The target, a helix-turn-helix domain-containing protein from Streptomycetaceae, offers a chemically mixed site. One helix combines basic side chains with small nonpolar ones, while another is acidic and runs into a loop. An antibody Fv has to satisfy both surfaces at once.

Target: MDIPEVAQAAALAEVAKLGHDRGELLRQADELLTRIKPAAVKAVQAGAGRNRVRELAGVSTTLWYEWLDEAGIQVRPRAAKKTATKKATTSRKRETS

Starting Fv: VH: EVQLQQSGAELVKPGASVKLSCTASGFTITDVSMHWVKQRPEQGLEWIGRINPGSGYTKYDPKFQGKATITADTSSNSAYLQLSSLTSEDTAVYYCSRTIGFVPFDYWGQGTLVTVSA VL: DIQMTQSPSSLSASLGGKVTITCKASQYIHFNIAWYQHKPGKGPRLLIHEDLTLAPGIPSRFSGSGSGRDYSFSISNLEPEDIATYYCLQLASGHTFGGGTKLEIK

Co-folded model of the target and the binder:
Amino acid sequence: MDIPEVAQAAALAEVAKLGHDRGELLRQADELLTRIKPAAVKAVQAGAGRNRVRELAGVSTTLWYEWLDEAGIQVRPRAAKKTATKKATTSRKRETS
Amino acid sequence: EVQLQQSGAELVKPGASVKLSCTASGFTITDVSMHWVKQRPEQGLEWIGRINPGSGYTKYDPKFQGKATITADTSSNSAYLQLSSLTSEDTAVYYCSRTIGFVPFDYWGQGTLVTVSA
Amino acid sequence: DIQMTQSPSSLSASLGGKVTITCKASQYIHFNIAWYQHKPGKGPRLLIHEDLTLAPGIPSRFSGSGSGRDYSFSISNLEPEDIATYYCLQLASGHTFGGGTKLEIK
């Protein structure tokens, strides 16, 4: 089976299958986020550490601040986030301030 | 005794701007997020956006980006909605409300009617 | 962008009867739904919030049910003060109200 069209068709079929499988997993992950959101807010209201809850939830910092912001949980703006010039980042602000 | 007291009705011309107020009593607005909701006749309720007064962060529904500006003044325990470049489609009752934790919109203001008329 | 399809848009029922209103979300919302009563000249009143929980002071003749994308709200033993428009709200992602249901009582 050396015909280029047969090899192309086989490769395209594999891409389609893997793409579909990935899409299903992403949909399931999004469904879990709707369950995680209220649970995470409840945990913070019960006194759990915010960074620990974010890490357990496995969510981005952007989504995390959105959830806290919507819940009315006070999040103090960091000066670097509001006024900083873009710079190459190290993990400095997570570790020191 | 939670209350949200909104400013009075507005009659304004197309192209103008208006600023509505919502003053909270019985709680401190830095403990909640403050929201604005629009209701046009026969069109139901639309979420406009929110502010977290403790952080200063805002979020808007894309339909209202550029139309609405939400601010807060923690010293007066008040939130504000400014609407710009008014058209007849902005004629509506505007409500303020709050979300605390995972409980959305448990108390609402009485509503402010904005009428945009040439 | 989660859409909420609320039905019916209006209904009429008798005192002492029961009505049921439905909301279907375009995506999974996992009980991130609330229900409101709205009467003319007043702000809406929260009836039910997350996990189908009755808000404080709301009588048990109001109830919610459902799961996933499909939710229902019922009022039993209808009283004259139940004349209102009712709305669902999803808050799983953003905030989307259903189109509303106007309830009239004969």

Binder residues are marked HC or LC for the heavy or light chain, and unmarked residues belong to the target. Numbering is sequential along each chain. All structures and outcomes here are computed, with no experimental confirmation.

## Serine at LC 32

LC N32->S replaces a CDR-L1 asparagine that hydrogen-bonds to the T34 backbone and rests against P38. Checked in silico, it looks like a downgrade. No reliable pose emerges, but serine may be too short to keep those contacts.

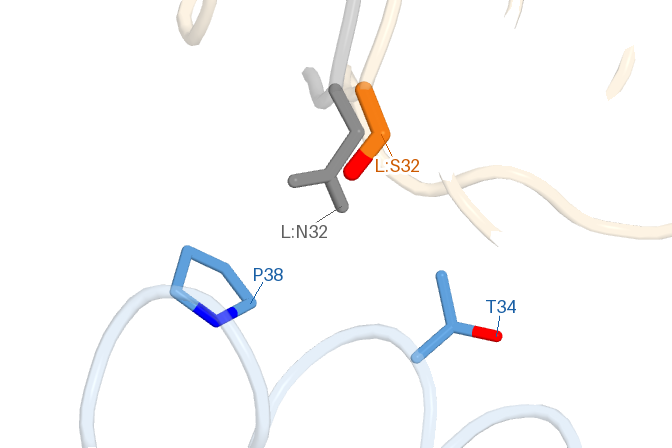
LC N32->S beside T34 and P38, with the old side chain gray, the new one orange and target residues blue. Throughout, dashed lines are the polar contacts of just the one model drawn; the text follows the consensus of the predictions, so the two can differ.

## Serine at HC 57

HC Y57->S removes a CDR-H2 tyrosine that only grazes D69 and K81. The result is predicted to bind about as tightly as the working design, so tyrosine stays. Serine hydrogen-bonds to D69, but HC R50 loses its salt bridges to D69 and E70, perhaps cancelling the benefit.

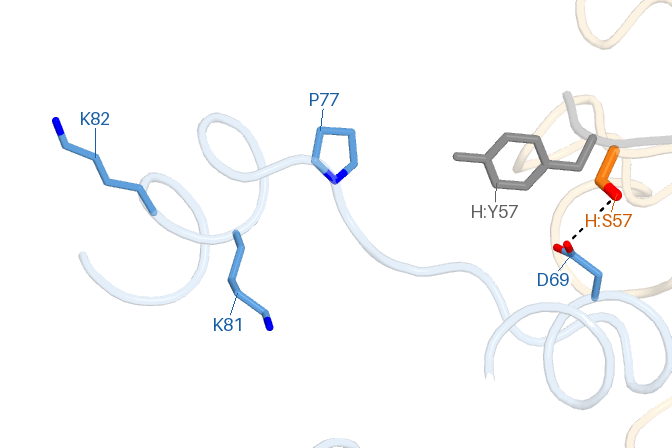
HC Y57->S with D69, P77, K81 and K82.

## Proline at HC 101

HC G101->P alters a CDR-H3 glycine whose backbone hydrogen-bonds to that of A71. This variant is modelled as a weaker binder, and its placement is uncertain. Proline lacks an amide hydrogen and restricts the backbone, either of which could disrupt that bond.

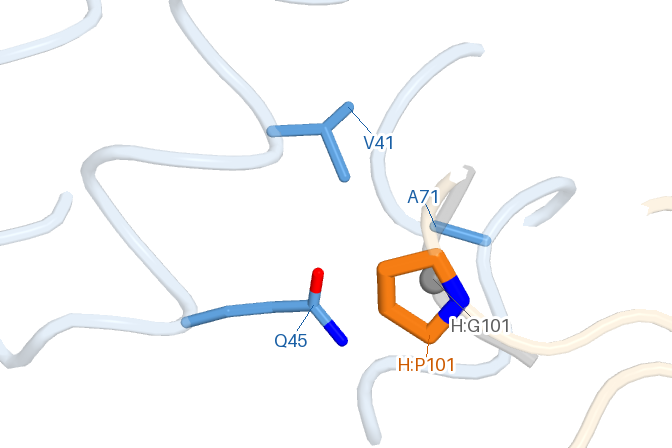
HC G101->P laid onto the earlier pose, near V41, Q45 and A71.

## Arginine at HC 57

HC Y57->R puts a positive charge where tyrosine brushes D69 and K81. Set against the working design, it is a stronger predicted binder and is carried forward. Arginine lies along Y65 and D69 and forms a salt bridge with D69. HC R50 again loses its salt bridges, but this combination of packing and charge pairing apparently more than compensates.

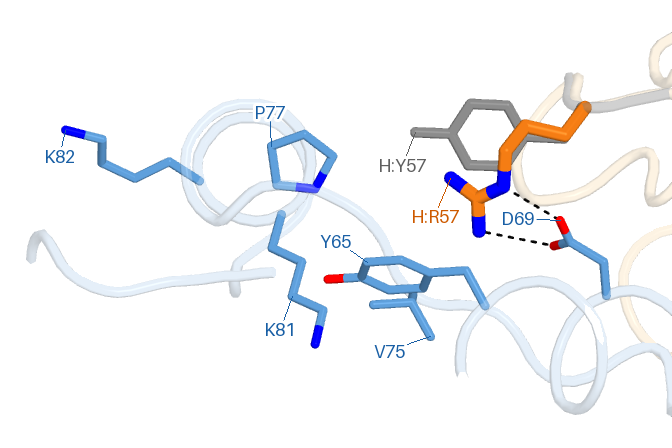
HC Y57->R with Y65, D69, V75 and K81.

## Asparagine at HC 55

HC S55->N changes a CDR-H2 serine that hydrogen-bonds to D69. Predicted affinity stays about where it was, and serine is retained. Asparagine also bonds to D69, and the nearby contacts gained and lost seem to balance.

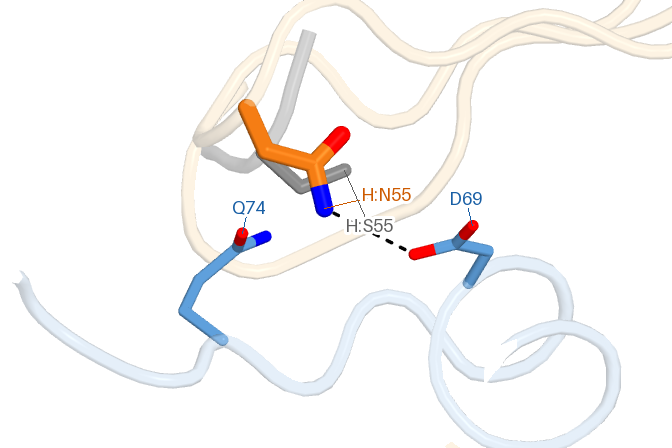
HC S55->N with D69 and Q74.

## Threonine at HC 32

HC V32->T adds a hydroxyl in CDR-H1, where valine only just reaches G72. The variant is expected to roughly equal the working design and is not adopted. Threonine meets G72 just as lightly, probably too lightly for its polarity to matter.

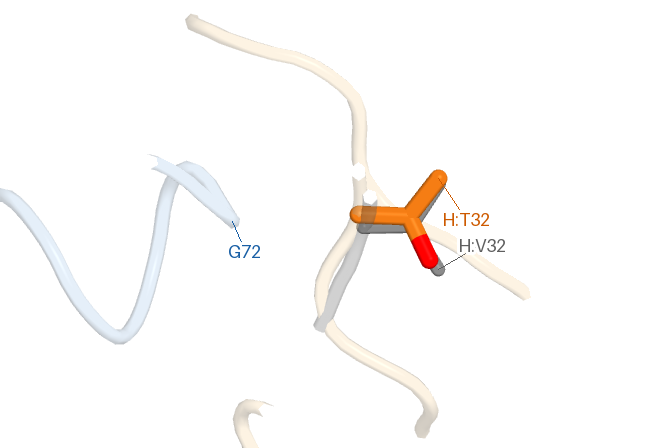
HC V32->T beside G72.

## Lysine at HC 57

HC R57->K keeps the charge of the arginine that contacts Y65 and pairs with D69. In silico, it looks like a step down. Lysine still touches D69, but without the salt bridge or the Y65 contact. Charge alone seems insufficient without the reach and flat guanidinium group of arginine.

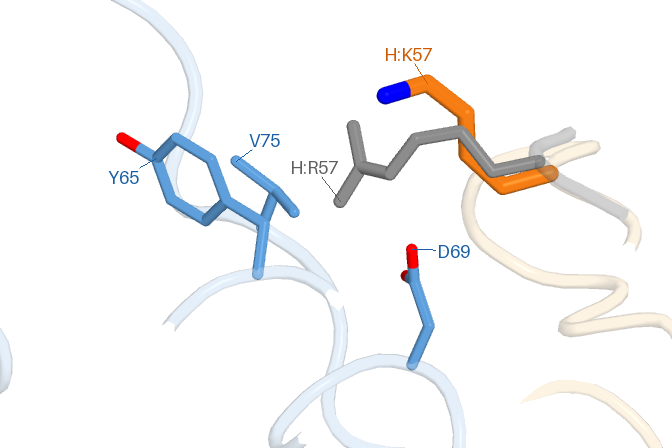
HC R57->K with Y65, D69 and V75.

## Lysine at LC 95

LC H95->K replaces a CDR-L3 histidine that sits against E70. The resulting Fv is a looser predicted binder than the working design. Lysine does form a salt bridge with E70, so the contacts don't explain the loss. The cost of desolvating and ordering a flexible, charged side chain is one possibility.

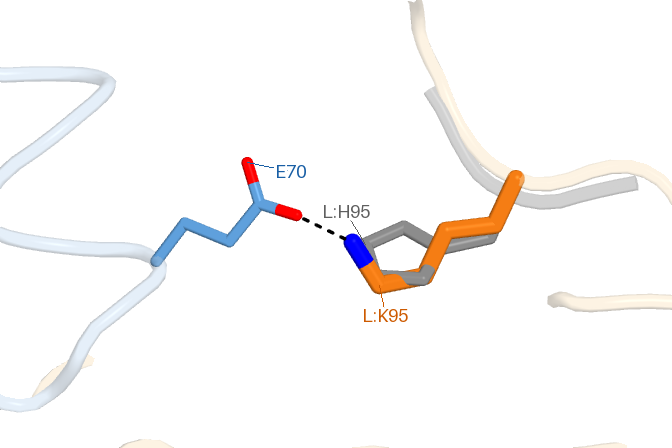
LC H95->K beside E70.

## Glutamine at LC 92

LC A92->Q enlarges a CDR-L3 alanine nestled against T34. This variant is computed to be a much weaker binder. It has no dependable pose, and a plausible reading is that glutamine cannot fit where a methyl group did.

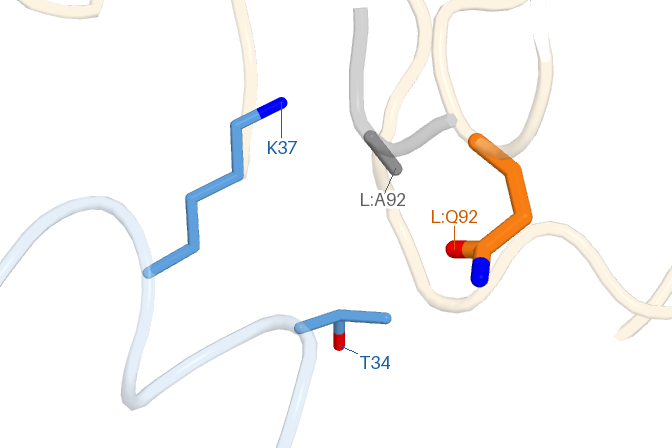
LC A92->Q with T34 and K37.

## Leucine at HC 57

HC R57->L exchanges the arginine spanning Y65 and D69 for a branched hydrocarbon. Compared with the working design, it binds more weakly in the model. Leucine contacts D69 but misses Y65 and cannot pair with a carboxylate. HC R50 regains its salt bridges, which apparently does not make up the difference.

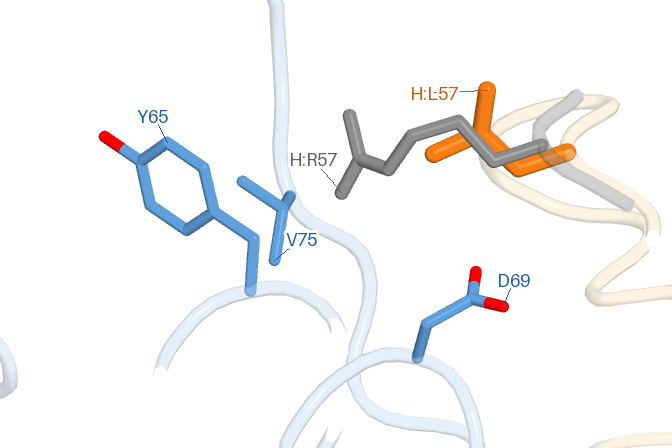
HC R57->L with Y65, D69 and V75.

## Tyrosine at LC 32

LC N32->Y puts an aromatic ring in place of the amide bonded to the T34 backbone. Predicted affinity falls sharply. The model settles on no clear pose, but the ring probably forfeits the hydrogen bond and crowds the helix.

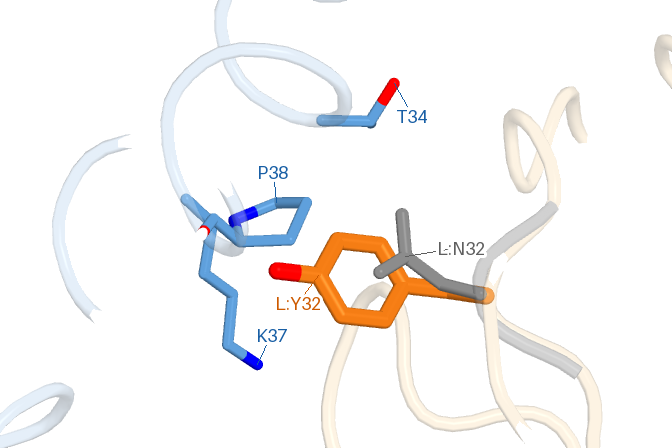
LC N32->Y laid onto the earlier pose, near T34, K37 and P38.

## Arginine at HC 52

HC N52->R replaces a CDR-H2 asparagine that lies against D69 and hydrogen-bonds to it and to the I73 backbone. The variant is expected to fall far short of the working design, and it cannot be placed reliably. Although the surroundings are acidic, arginine is likely too long for a spot that suits a compact amide.

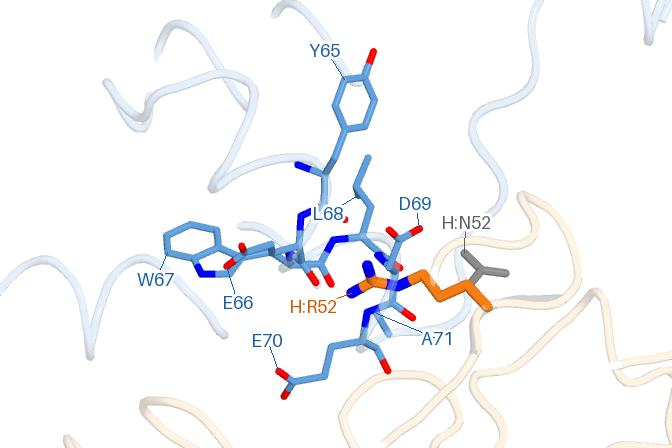
HC N52->R laid onto the earlier pose, with Y65 through A71.

## Glycine at LC 32

LC N32->G deletes the side chain that bonds to the T34 backbone. Checked computationally, it looks like a large downgrade. Glycine scarcely reaches T34, and although contacts appear elsewhere, HC F102 and LC E50 both lose hold of K42. Since smaller and larger residues all fare worse here, asparagine's bond may help position the whole Fv.

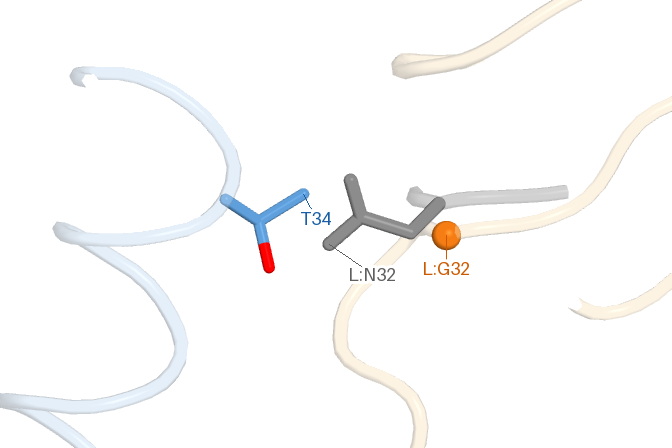
LC N32->G beside T34, with the earlier binder laid onto the new pose.

## Isoleucine at HC 102

HC F102->I changes a CDR-H3 phenylalanine that leans on K42. The result is a tighter predicted binder and becomes the working design. Isoleucine contacts P38 and V41 as well as K42, and LC N32 also settles against P38. A branched aliphatic group seems to fit this nonpolar patch better than a flat ring.

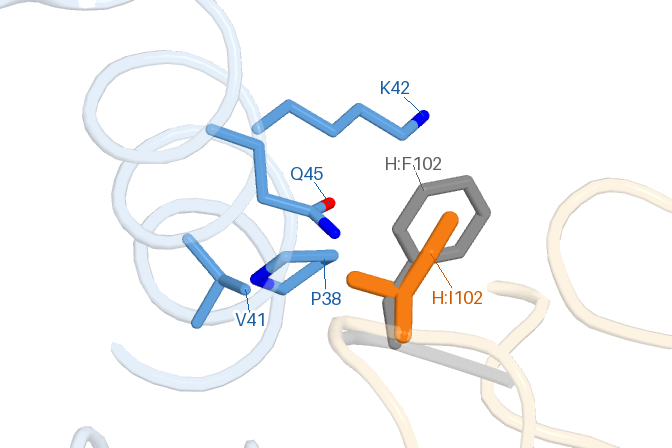
HC F102->I with P38, V41, K42 and Q45.

## Phenylalanine at HC 57

HC R57->F substitutes a neutral ring for the arginine that touches Y65 and forms a salt bridge with D69. This variant is modelled as a weaker binder. Like lysine and leucine, phenylalanine merely rests on D69, suggesting again that arginine's advantage lies in pairing with D69 while reaching Y65.

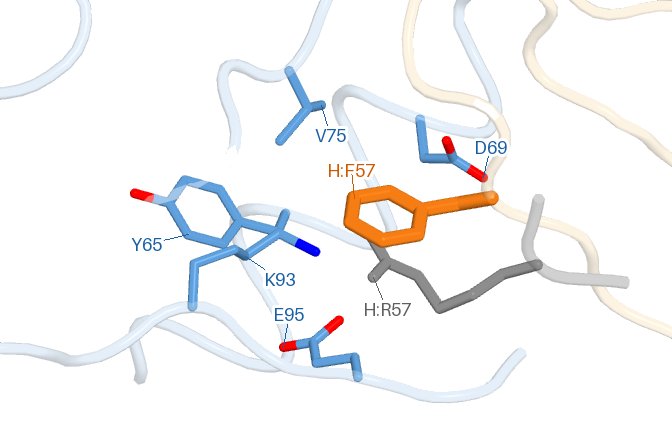
HC R57->F with Y65, D69 and V75.

## Proline at LC 31

LC F31->P replaces a CDR-L1 phenylalanine that has no consistent contact with the target. Set against the working design, it is predicted to bind more strongly and is kept. Proline fits against R35 and P38, and the LC H30 backbone gains a hydrogen bond to T34, though LC N32 loses touch with P38. Besides adding contact, proline may hold the loop in a favorable shape.

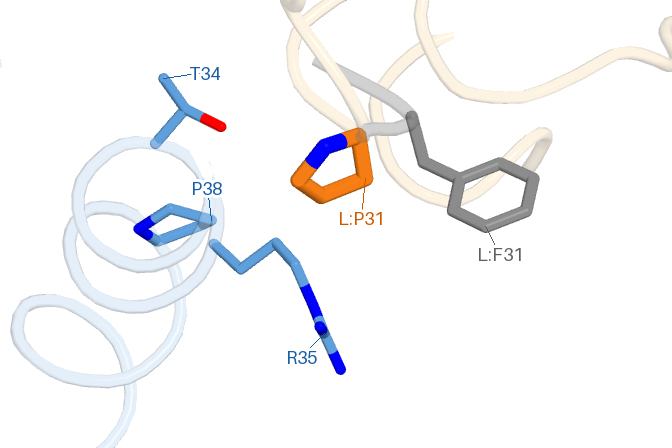
LC F31->P with T34, R35 and P38.

## Alanine at HC 33

HC S33->A removes the hydroxyl from a CDR-H1 serine that contacts E70 and hydrogen-bonds to its backbone. The variant is expected to about match the working design, which keeps serine. Alanine only skims D69, E70 and G72, so the lost bond probably contributes little overall.

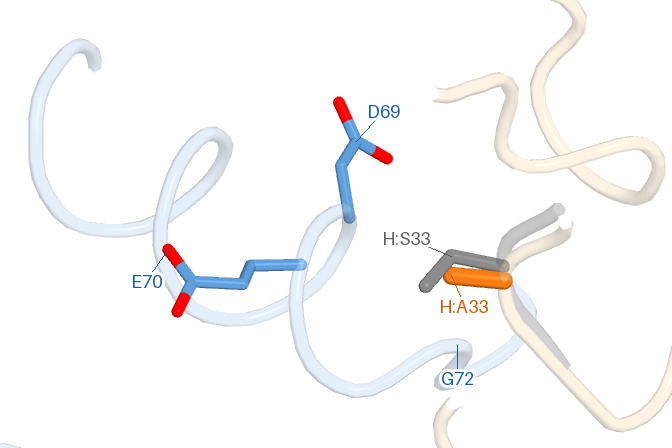
HC S33->A with D69, E70 and G72.

## The final design and what the site favors

The best design carries HC Y57->R/HC F102->I/LC F31->P. It is predicted to bind far better than the start, with a confidently modelled interface.

Final Fv: VH: EVQLQQSGAELVKPGASVKLSCTASGFTITDVSMHWVKQRPEQGLEWIGRINPGSGRTKYDPKFQGKATITADTSSNSAYLQLSSLTSEDTAVYYCSRTIGIVPFDYWGQGTLVTVSA VL: DIQMTQSPSSLSASLGGKVTITCKASQYIHPNIAWYQHKPGKGPRLLIHEDLTLAPGIPSRFSGSGSGRDYSFSISNLEPEDIATYYCLQLASGHTFGGGTKLEIK

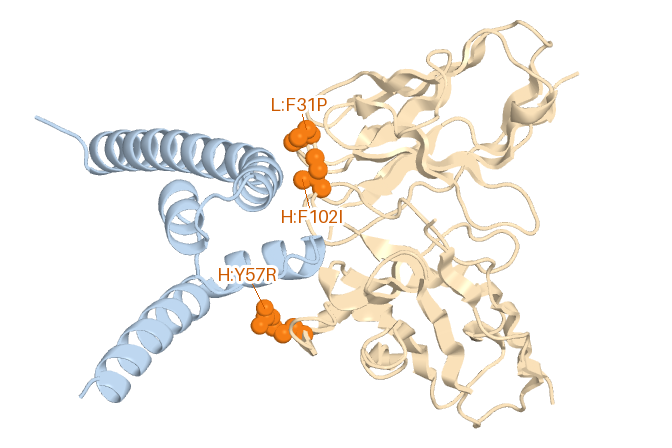
The final complex, with the target pale blue, the binder pale orange and side chains that differ from the start as orange spheres.

On the acidic helix, the predictions favor arginine at HC 57, pairing with D69 and lying against Y65. Compact polar residues support it: asparagine at HC 52, and serine or asparagine at HC 55. HC K59 pairs with E66, histidine is preferred to lysine at LC 95 beside E70, and HC G101 supplies a backbone bond to A71.

On the more basic helix, they favor close nonpolar fit, with isoleucine at HC 102 against P38, V41 and K42, and proline at LC 31 against R35 and P38. T34 is best met by asparagine at LC 32 and a small residue at LC 92, while LC E50 pairs with K42.

The predictions argue against bulk at HC 52 or LC 92, shrinking or enlarging LC 32, and proline at HC 101. They also caution against adding positive charge simply because an acid is nearby, since it appears to help only where the side chain's length and shape fit as well.